The binder covered a surface of the bacterial DNA repair protein Rad52 formed by a long loop and the helices beside it, where aromatic and other nonpolar side chains lay among charged ones. Every statement about binding here was inferred from predicted structures, with nothing measured.

Target: MTPKNNKQERLLKRPFPIGSVSFRKGPGGSKELAYITARDVMQRLDEVFGVDGWSDKYEFIGGRMMCNLTCNFGGTLVSKADGADDSQIEGAKGGISDALKRAAVKFGIGRYLYHPGAFNGRQPSAWATPEGYDKMMVERDKASDEEFREGLGK

Starting minibinder: MEEFKKLELTEEESLEKLKEIVSKYKKIKGIEELKEMLENATVEIFVRENEDGKEEVIASVTNEKNIATVYLEGDKIKSVEIEPKEEVYGR

In silico complex, binder last:
């Protein structure tokens, strides 16, 4: 069962504080790519599911480290998997961290970082900050409440 | 290459600045939808000087339903990208 009205989904997808976000050079060297660490991912998983509400399992398949991440949505277990890049050169540590982060994106964690407009250089757009995101969620909840009350008054 | 910096403009100033630039265009993909968004939107403007000494500008535009990113060189629009917030957040 997926989360109803997506409280857990909103927490999973919530942007990270700017101090938690790191930058590296992208292809061609002129564009910076924002990223978070595997520790940031685990901290988010703990926050949303509790330390005992998620698990990860790793398997080396076809030259790639694969992570199968399982999360407990109120008694319903959901699993999503992804693997490290082919270019992993840091051994098991690098592959495990990368695979976990990629699997977590499938649950929404850090997914906003893949949108090209999230960061303008190293400057986050307002919607890509915790504060801006939270404000938008409050505004959306008010609009949804208005739509519901209008339906009642039909 | 310099870092982008957010212009120290009020929300109203940022919105009006972008509206003026956009009003000059008819044929850029997404321009009419962007004009509609700007009727009720929040705008942030980020600038830096590129390697050629020209001003690179990114305008981040949000309204209730959509997020737009406008890439400019000076006040010349290079491209407009508009996505529903649902596509960005998966909601």
């Amino acid at each position: 069962m997926t989360p109803k009205n997506n409280k857990q989904e909103r927490l999973l997808k919530r942007p990270f504080p700017i101090g938690s976000v790191s930058f590296r050079k992208g292809p061609g060297g002129s564009k910076e790519l924002a990223y978070i660490t595997a520790r940031d991912v685990m901290q988010r998983l703990d926050e949303v599911f509790g330390v005992d509400g998620w698990s990860d399992k790793y398997e080396f398949i076809g030259g790639r480290m694969m992570c199968n991440l399982t999360c407990n949505f109120g008694g319903t277990l959901v699993s999503k998997a992804d693997g490290a890049d082919d270019s992993q050169i840091e051994g098991a540590k690098g592959g495990i961290s990368d695979a976990l982060k990629r699997a977590a994106v499938k649950f929404g964690i850090g997914r906003y970082l893949y949108h090209p407009g999230a960061f303008n250089g190293r400057q986050p757009s307002a919607w890509a900050t915790p504060e801006g995101y939270d404000k938008m969620m409050v505004e959306r909840d008010k609009a949804s409440d208005e739509e519901f009350r209008e339906g009642l008054g039909k | 290459m310099e870092e982008f910096k957010k212009l120290e403009l009020t929300e109203e100033e940022s919105l009006e600045k972008l509206k003026e630039i956009v009003s000059k265009y008819k044929k850029i993909k997404g321009i009419e939808e962007l004009k509609e968004m700007l009727e009720n939107a929040t705008v942030e403007i980020f600038v830096r000087e590129n390697e050629d000494g020209k001003e690179e500008v990114i305008a981040s535009v949000t309204n209730e339903k959509n997020i737009a990113t406008v890439y400019l060189e000076g006040d010349k629009i290079k491209s407009v990208e508009i996505e529903p917030k649902e596509e960005v957040y998966g909601r």

Each variant was built on the incumbent, the best design up to that point, and compared with it.

The binder with p.Glu3Trp + p.Phe46Thr was predicted to be a far weaker hit than the starting design. Its Glu3 had formed a salt bridge with target Arg122, and Phe46, on the first strand, had rested against target Asn120 and Gln123. The replacements removed a charge and a ring, and either loss may explain why no reliable complex emerged.

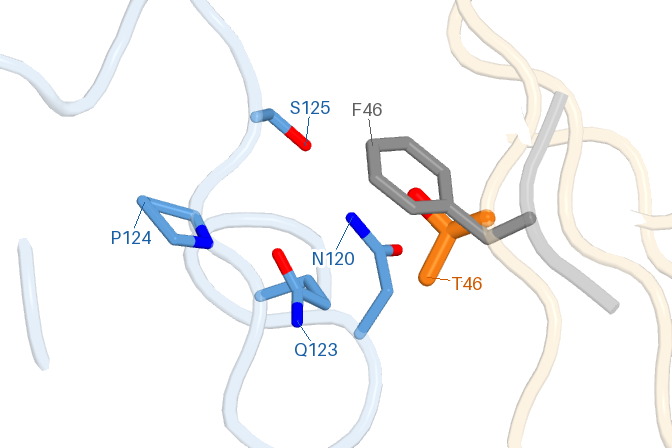
Replacement p.Phe46Thr overlaid on the earlier pose near Asn120 and Gln123, with the old side chain gray, the new one orange and target residues blue. The close-ups each come from a single predicted structure, whose polar contacts are dashed; some don't hold up in repeat predictions, and the text doesn't count them.

Bearing p.Ile67Val, the binder was expected to bind much less strongly. Ile67, on the third strand, had leaned on target Trp127. Valine is only one carbon smaller, yet the variant found no dependable placement, suggesting that reach to the tryptophan mattered.

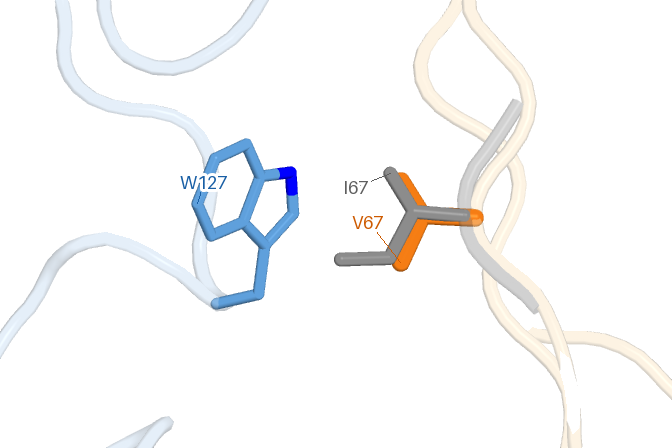
Replacement p.Ile67Val overlaid on the earlier pose beside target Trp127.

For p.Glu44Asp + p.Tyr71Lys, computed affinity was far lower, and the docking was uncertain. Binder Glu44 had hydrogen-bonded to the backbone of target Ala126, while Tyr71 only grazed target Pro116 and Gly117. The shorter aspartate may have fallen short of that backbone, though the lysine could also have contributed.

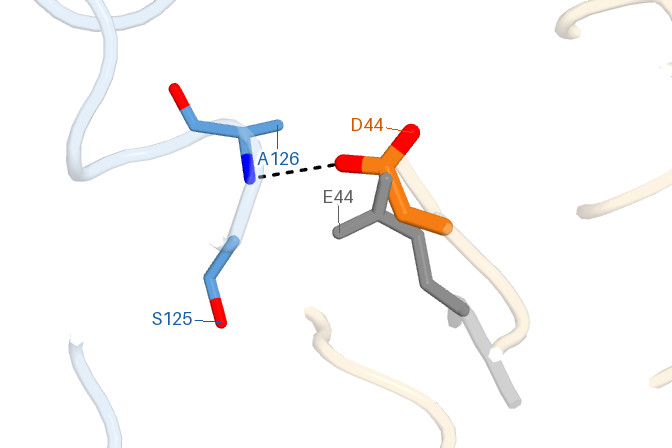
Replacement p.Glu44Asp near target Ser125 and Ala126.

Variant p.Tyr71Val + p.Tyr89Trp showed a large predicted loss in affinity. Tyr89, in the binder's third helix, had nestled against target Trp127, Tyr133 and Met136 and hydrogen-bonded to the Trp127 backbone. Tryptophan is bulkier and lacks the hydroxyl, a plausible cause of the unresolved binding mode, although position 71 changed too.

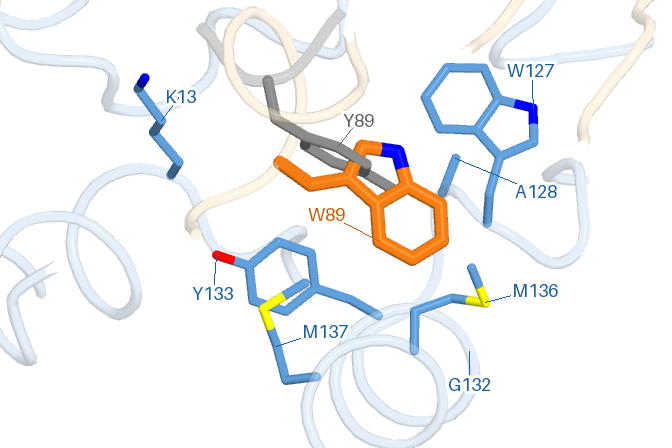
Replacement p.Tyr89Trp among target Lys13, Trp127, Tyr133 and Met136.

Modelled binding of p.Phe46Gln + p.Thr62Tyr was severely impaired. The binder gave up its ring against target Asn120 and Gln123, while a large side chain replaced the second-strand threonine touching target Trp127. With no trustworthy complex, the two effects could not be separated.

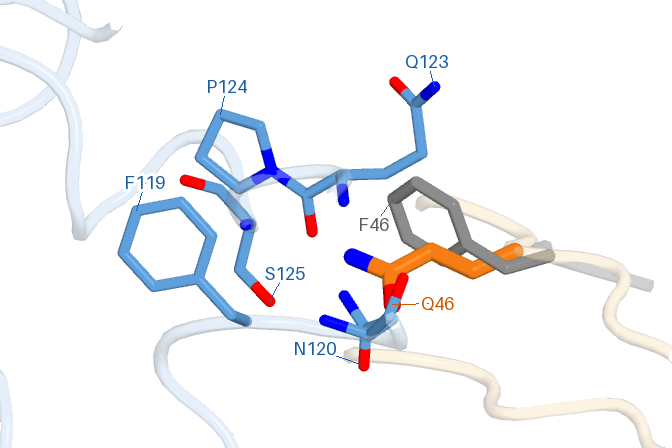
Replacement p.Phe46Gln overlaid on the earlier pose near target Asn120 and Gln123.

The binder with p.Glu44Val + p.Arg91Leu was a much weaker predicted hit, with no settled position on the target. Leucine removed a terminal positive charge near target Arg140, which might have been expected to help. Valine, however, could not make Glu44's side-chain hydrogen bond to target Ala126, perhaps the greater cost.

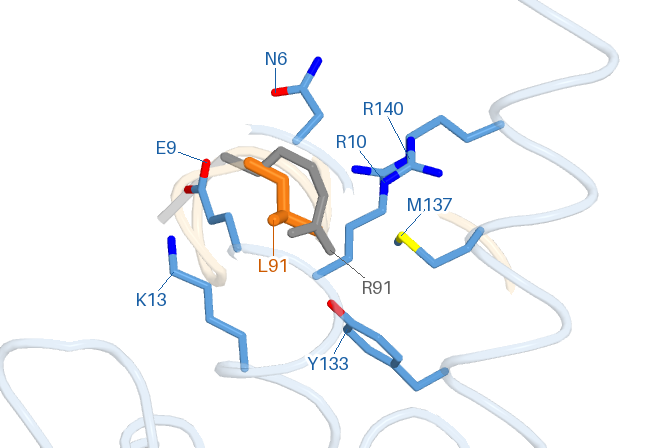
Replacement p.Arg91Leu near target Glu9, Lys13 and Arg140.

Bearing p.Glu3Arg, the binder was computed to bind far less strongly and could not be placed reliably. Glu3 had sat in a loop between target Glu32 and Arg122. Reversing its charge traded a salt bridge for likely repulsion from Arg122, apparently outweighing any attraction to Glu32.

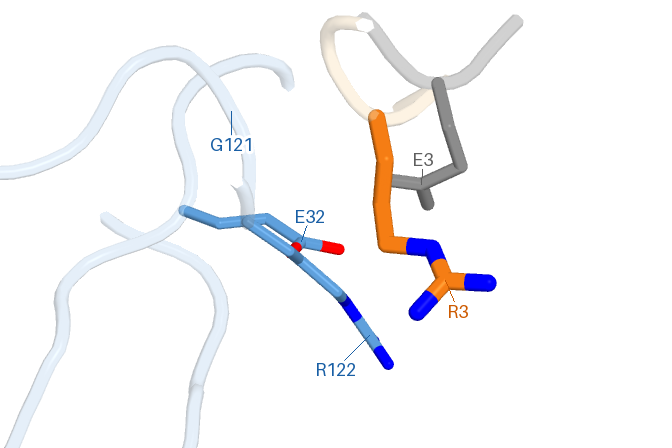
Replacement p.Glu3Arg overlaid on the earlier pose near target Glu32 and Arg122.

For p.Glu83Gln + p.Lys85Ile, predicted affinity was higher, and this variant became the incumbent. Gln83, on the fourth strand, kept the hydrogen bond to target His115. Ile85, in the third helix, kept contact with target Met136, plausibly suiting that nonpolar partner better than lysine. Binder Tyr89 gained packing against target Lys13 and Tyr112 but lost its backbone hydrogen bond to Lys13. Neither replacement was tested alone.

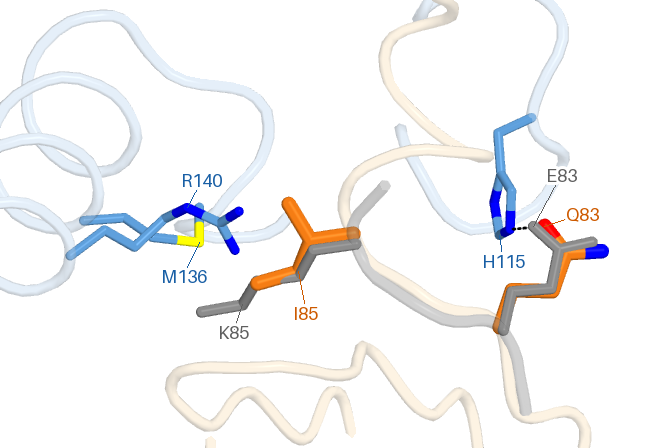
Replacements p.Glu83Gln + p.Lys85Ile beside target His115, Met136 and Arg140.

Variant p.Ile85Val + p.Arg91Gly gave a computed gain in affinity and was carried forward. Val85 touched target Arg140 as well as Met136, and binder Thr62 and Ile67 now reached Met136 too. Arg91 had only brushed target Glu9, Lys13 and Arg111, so glycine sacrificed little. The smaller side chains may together have allowed closer seating.

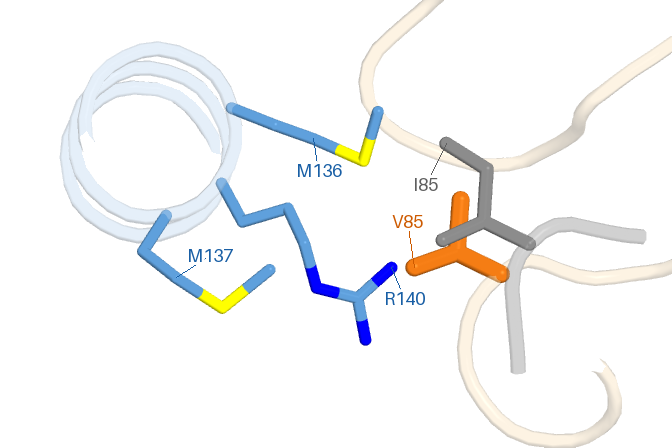
Replacement p.Ile85Val beside target Met136 and Arg140.

Predicted binding of p.Glu81Lys was essentially unchanged, so the incumbent stayed. Either side chain at this fourth-strand position merely skimmed target Pro116, which probably explains why the charge made little difference.

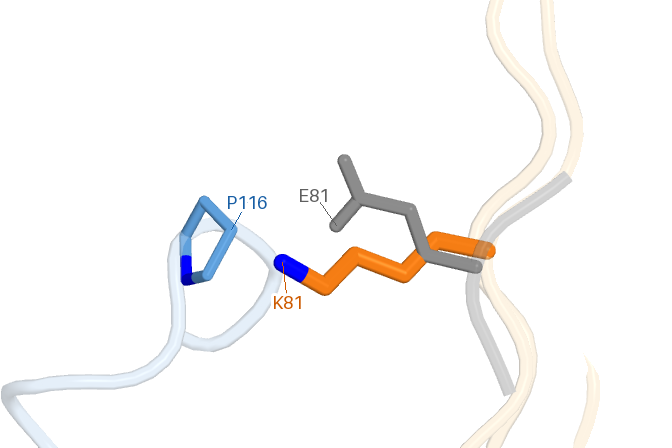
Replacement p.Glu81Lys near target Pro116.

The binder with p.Val88Leu + p.Tyr89Gln was modelled as a far weaker hit, without a credible docked arrangement. Val88 had fitted against target His115 and Trp127, and Tyr89 against target Lys13, Tyr112, Trp127, Tyr133 and Met136. Glutamine could hardly replace that broad aromatic surface, and leucine may have crowded its neighbours.

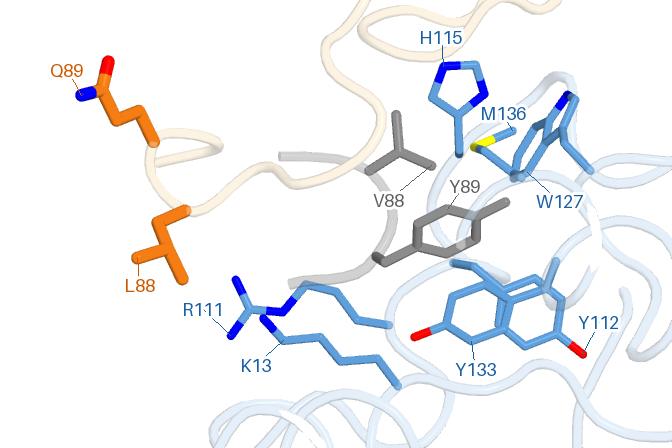
Replacements p.Val88Leu + p.Tyr89Gln overlaid on the earlier pose near target Tyr112, His115, Trp127 and Tyr133.

Bearing p.Thr62Phe, the binder was predicted to bind more strongly, and it became the incumbent. The ring kept threonine's contacts with target Trp127 and Met136 and added Ala126, probably covering this nonpolar patch more fully. Binder Thr42 gained a hydrogen bond to target Lys135 and Val88 reached target Tyr112, while Val85 lost touch with Arg140. The earlier tyrosine variant might therefore have suffered from its hydroxyl, its different background or the accompanying loss of Phe46.

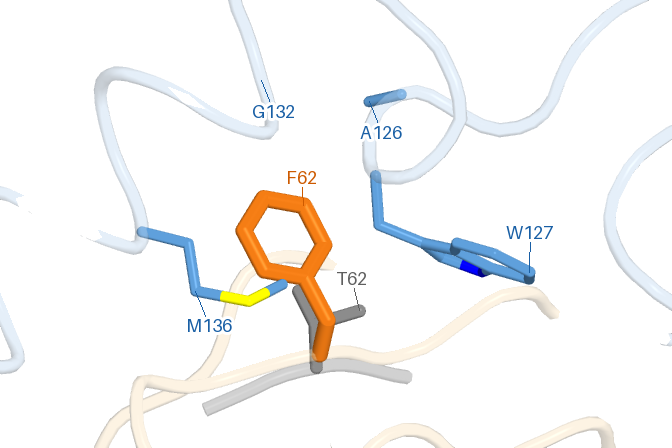
Replacement p.Thr62Phe against target Ala126, Trp127 and Met136.

For p.Asn63Gly, expected affinity was far lower, and no convincing complex formed in the model. This loop asparagine had made only glancing contact with target Met136, so contacts did not explain the result. Glycine may have loosened the loop following Phe62.

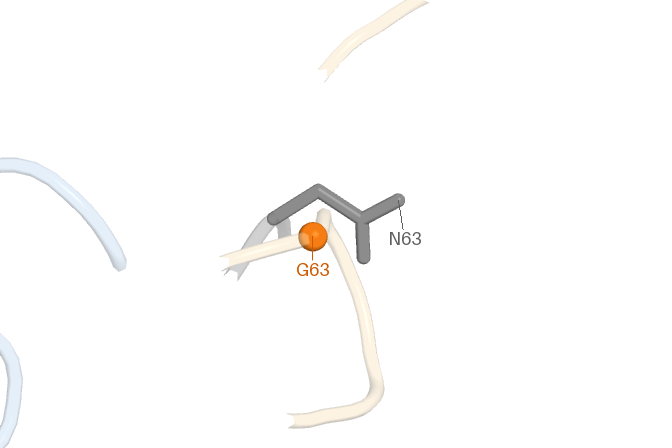
Replacement p.Asn63Gly overlaid on the earlier pose, with no target residue close enough to be drawn.

Variant p.Ile67Asn + p.Tyr71Arg showed a large modelled loss in affinity. Asn67 still touched target Trp127 but no longer Met136, and neither residue at position 71 engaged the target consistently. Binder Phe46 lost contact with target Asn120, and Ser60 its hydrogen bond to Trp127, although Ser60 and Gln83 gained packing against target Ser125 and His115, respectively. A polar amide in a nonpolar site seemed the likelier cause.

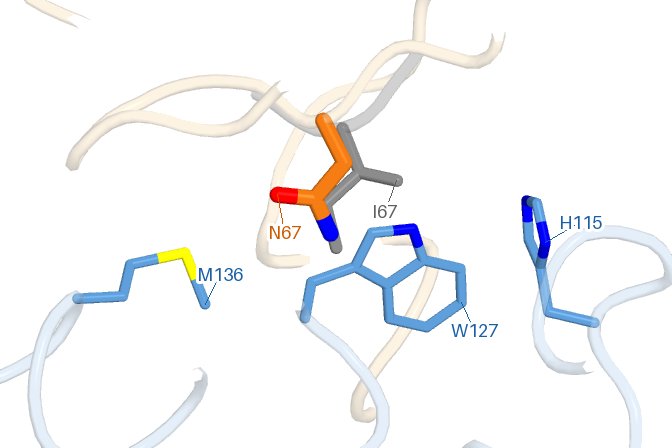
Replacement p.Ile67Asn near target His115, Trp127 and Met136.

Computed binding of p.Lys65Tyr + p.Ile67His was badly impaired, leaving the binder's placement in doubt. Lys65, in a loop, had scarcely met target Arg140, whereas Ile67 had lain against both Trp127 and Met136. Histidine's flat, polar ring probably fitted there poorly, though the tyrosine could not be excluded as a cause.

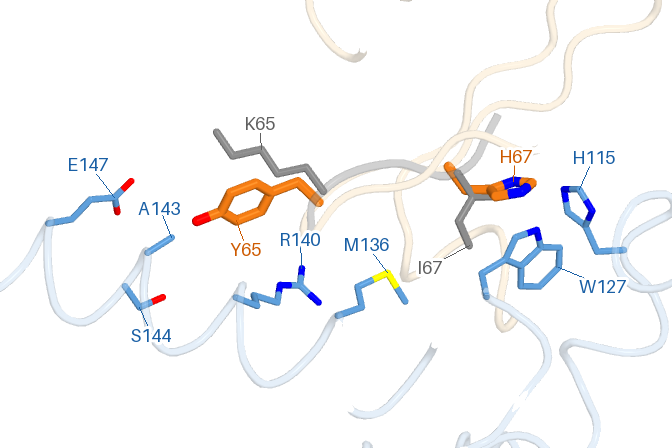
Replacements p.Lys65Tyr + p.Ile67His near target Trp127, Met136 and Arg140.

The binder with p.Phe62Asn + p.Ile67Tyr was predicted to be a far weaker hit, again lacking a reliable binding mode. Both original side chains had covered target Trp127 and Met136. Asparagine offered less nonpolar surface and tyrosine a much bulkier shape, and either could have disrupted the fit.

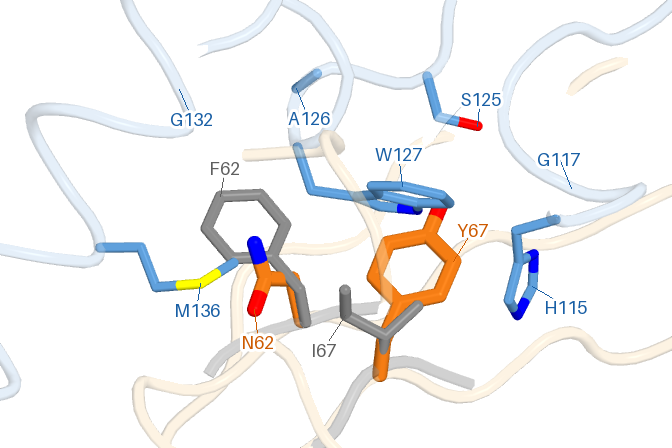
Replacements p.Phe62Asn + p.Ile67Tyr overlaid on the earlier pose near target Ala126, Trp127 and Met136.

The best design carried p.Thr62Phe + p.Glu83Gln + p.Lys85Val + p.Arg91Gly. It had a confidently modelled interface and was predicted to bind far better than the start.

Final sequence: MEEFKKLELTEEESLEKLKEIVSKYKKIKGIEELKEMLENATVEIFVRENEDGKEEVIASVFNEKNIATVYLEGDKIKSVEIQPVEEVYGG

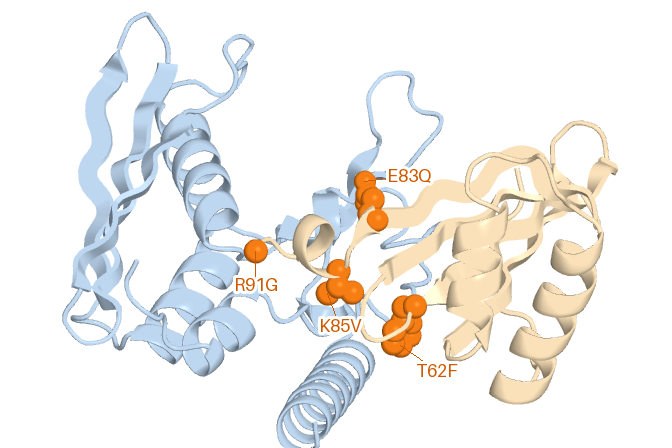
The whole final complex, with the target pale blue, the binder pale orange and side chains differing from the start shown as orange spheres.

The predictions favored close nonpolar packing around target Trp127 and Met136. In the binder, that meant phenylalanine at 62, isoleucine at 67, valine at 85 and 88, and tyrosine at 89, which also hydrogen-bonded to the Trp127 backbone. Around this centre, they favored keeping Phe46 against target Asn120 and Gln123, Glu44 reaching the Ala126 backbone, and Gln83 bonded to His115. Binder Ser60 added hydrogen bonds to target Ser125 and Trp127, and Glu86 a salt bridge to Arg140, though neither was varied.

The clearest things to avoid, each predicted to be very costly on its own, were shortening Ile67, putting glycine at 63 and putting arginine at 3, although Glu3's salt bridge was absent from the final model. Variants that replaced Glu44, Phe46, Tyr71, Val88 or Tyr89 also fared poorly, but always with a second replacement present. Position 81, at the edge of the interface, tolerated either charge.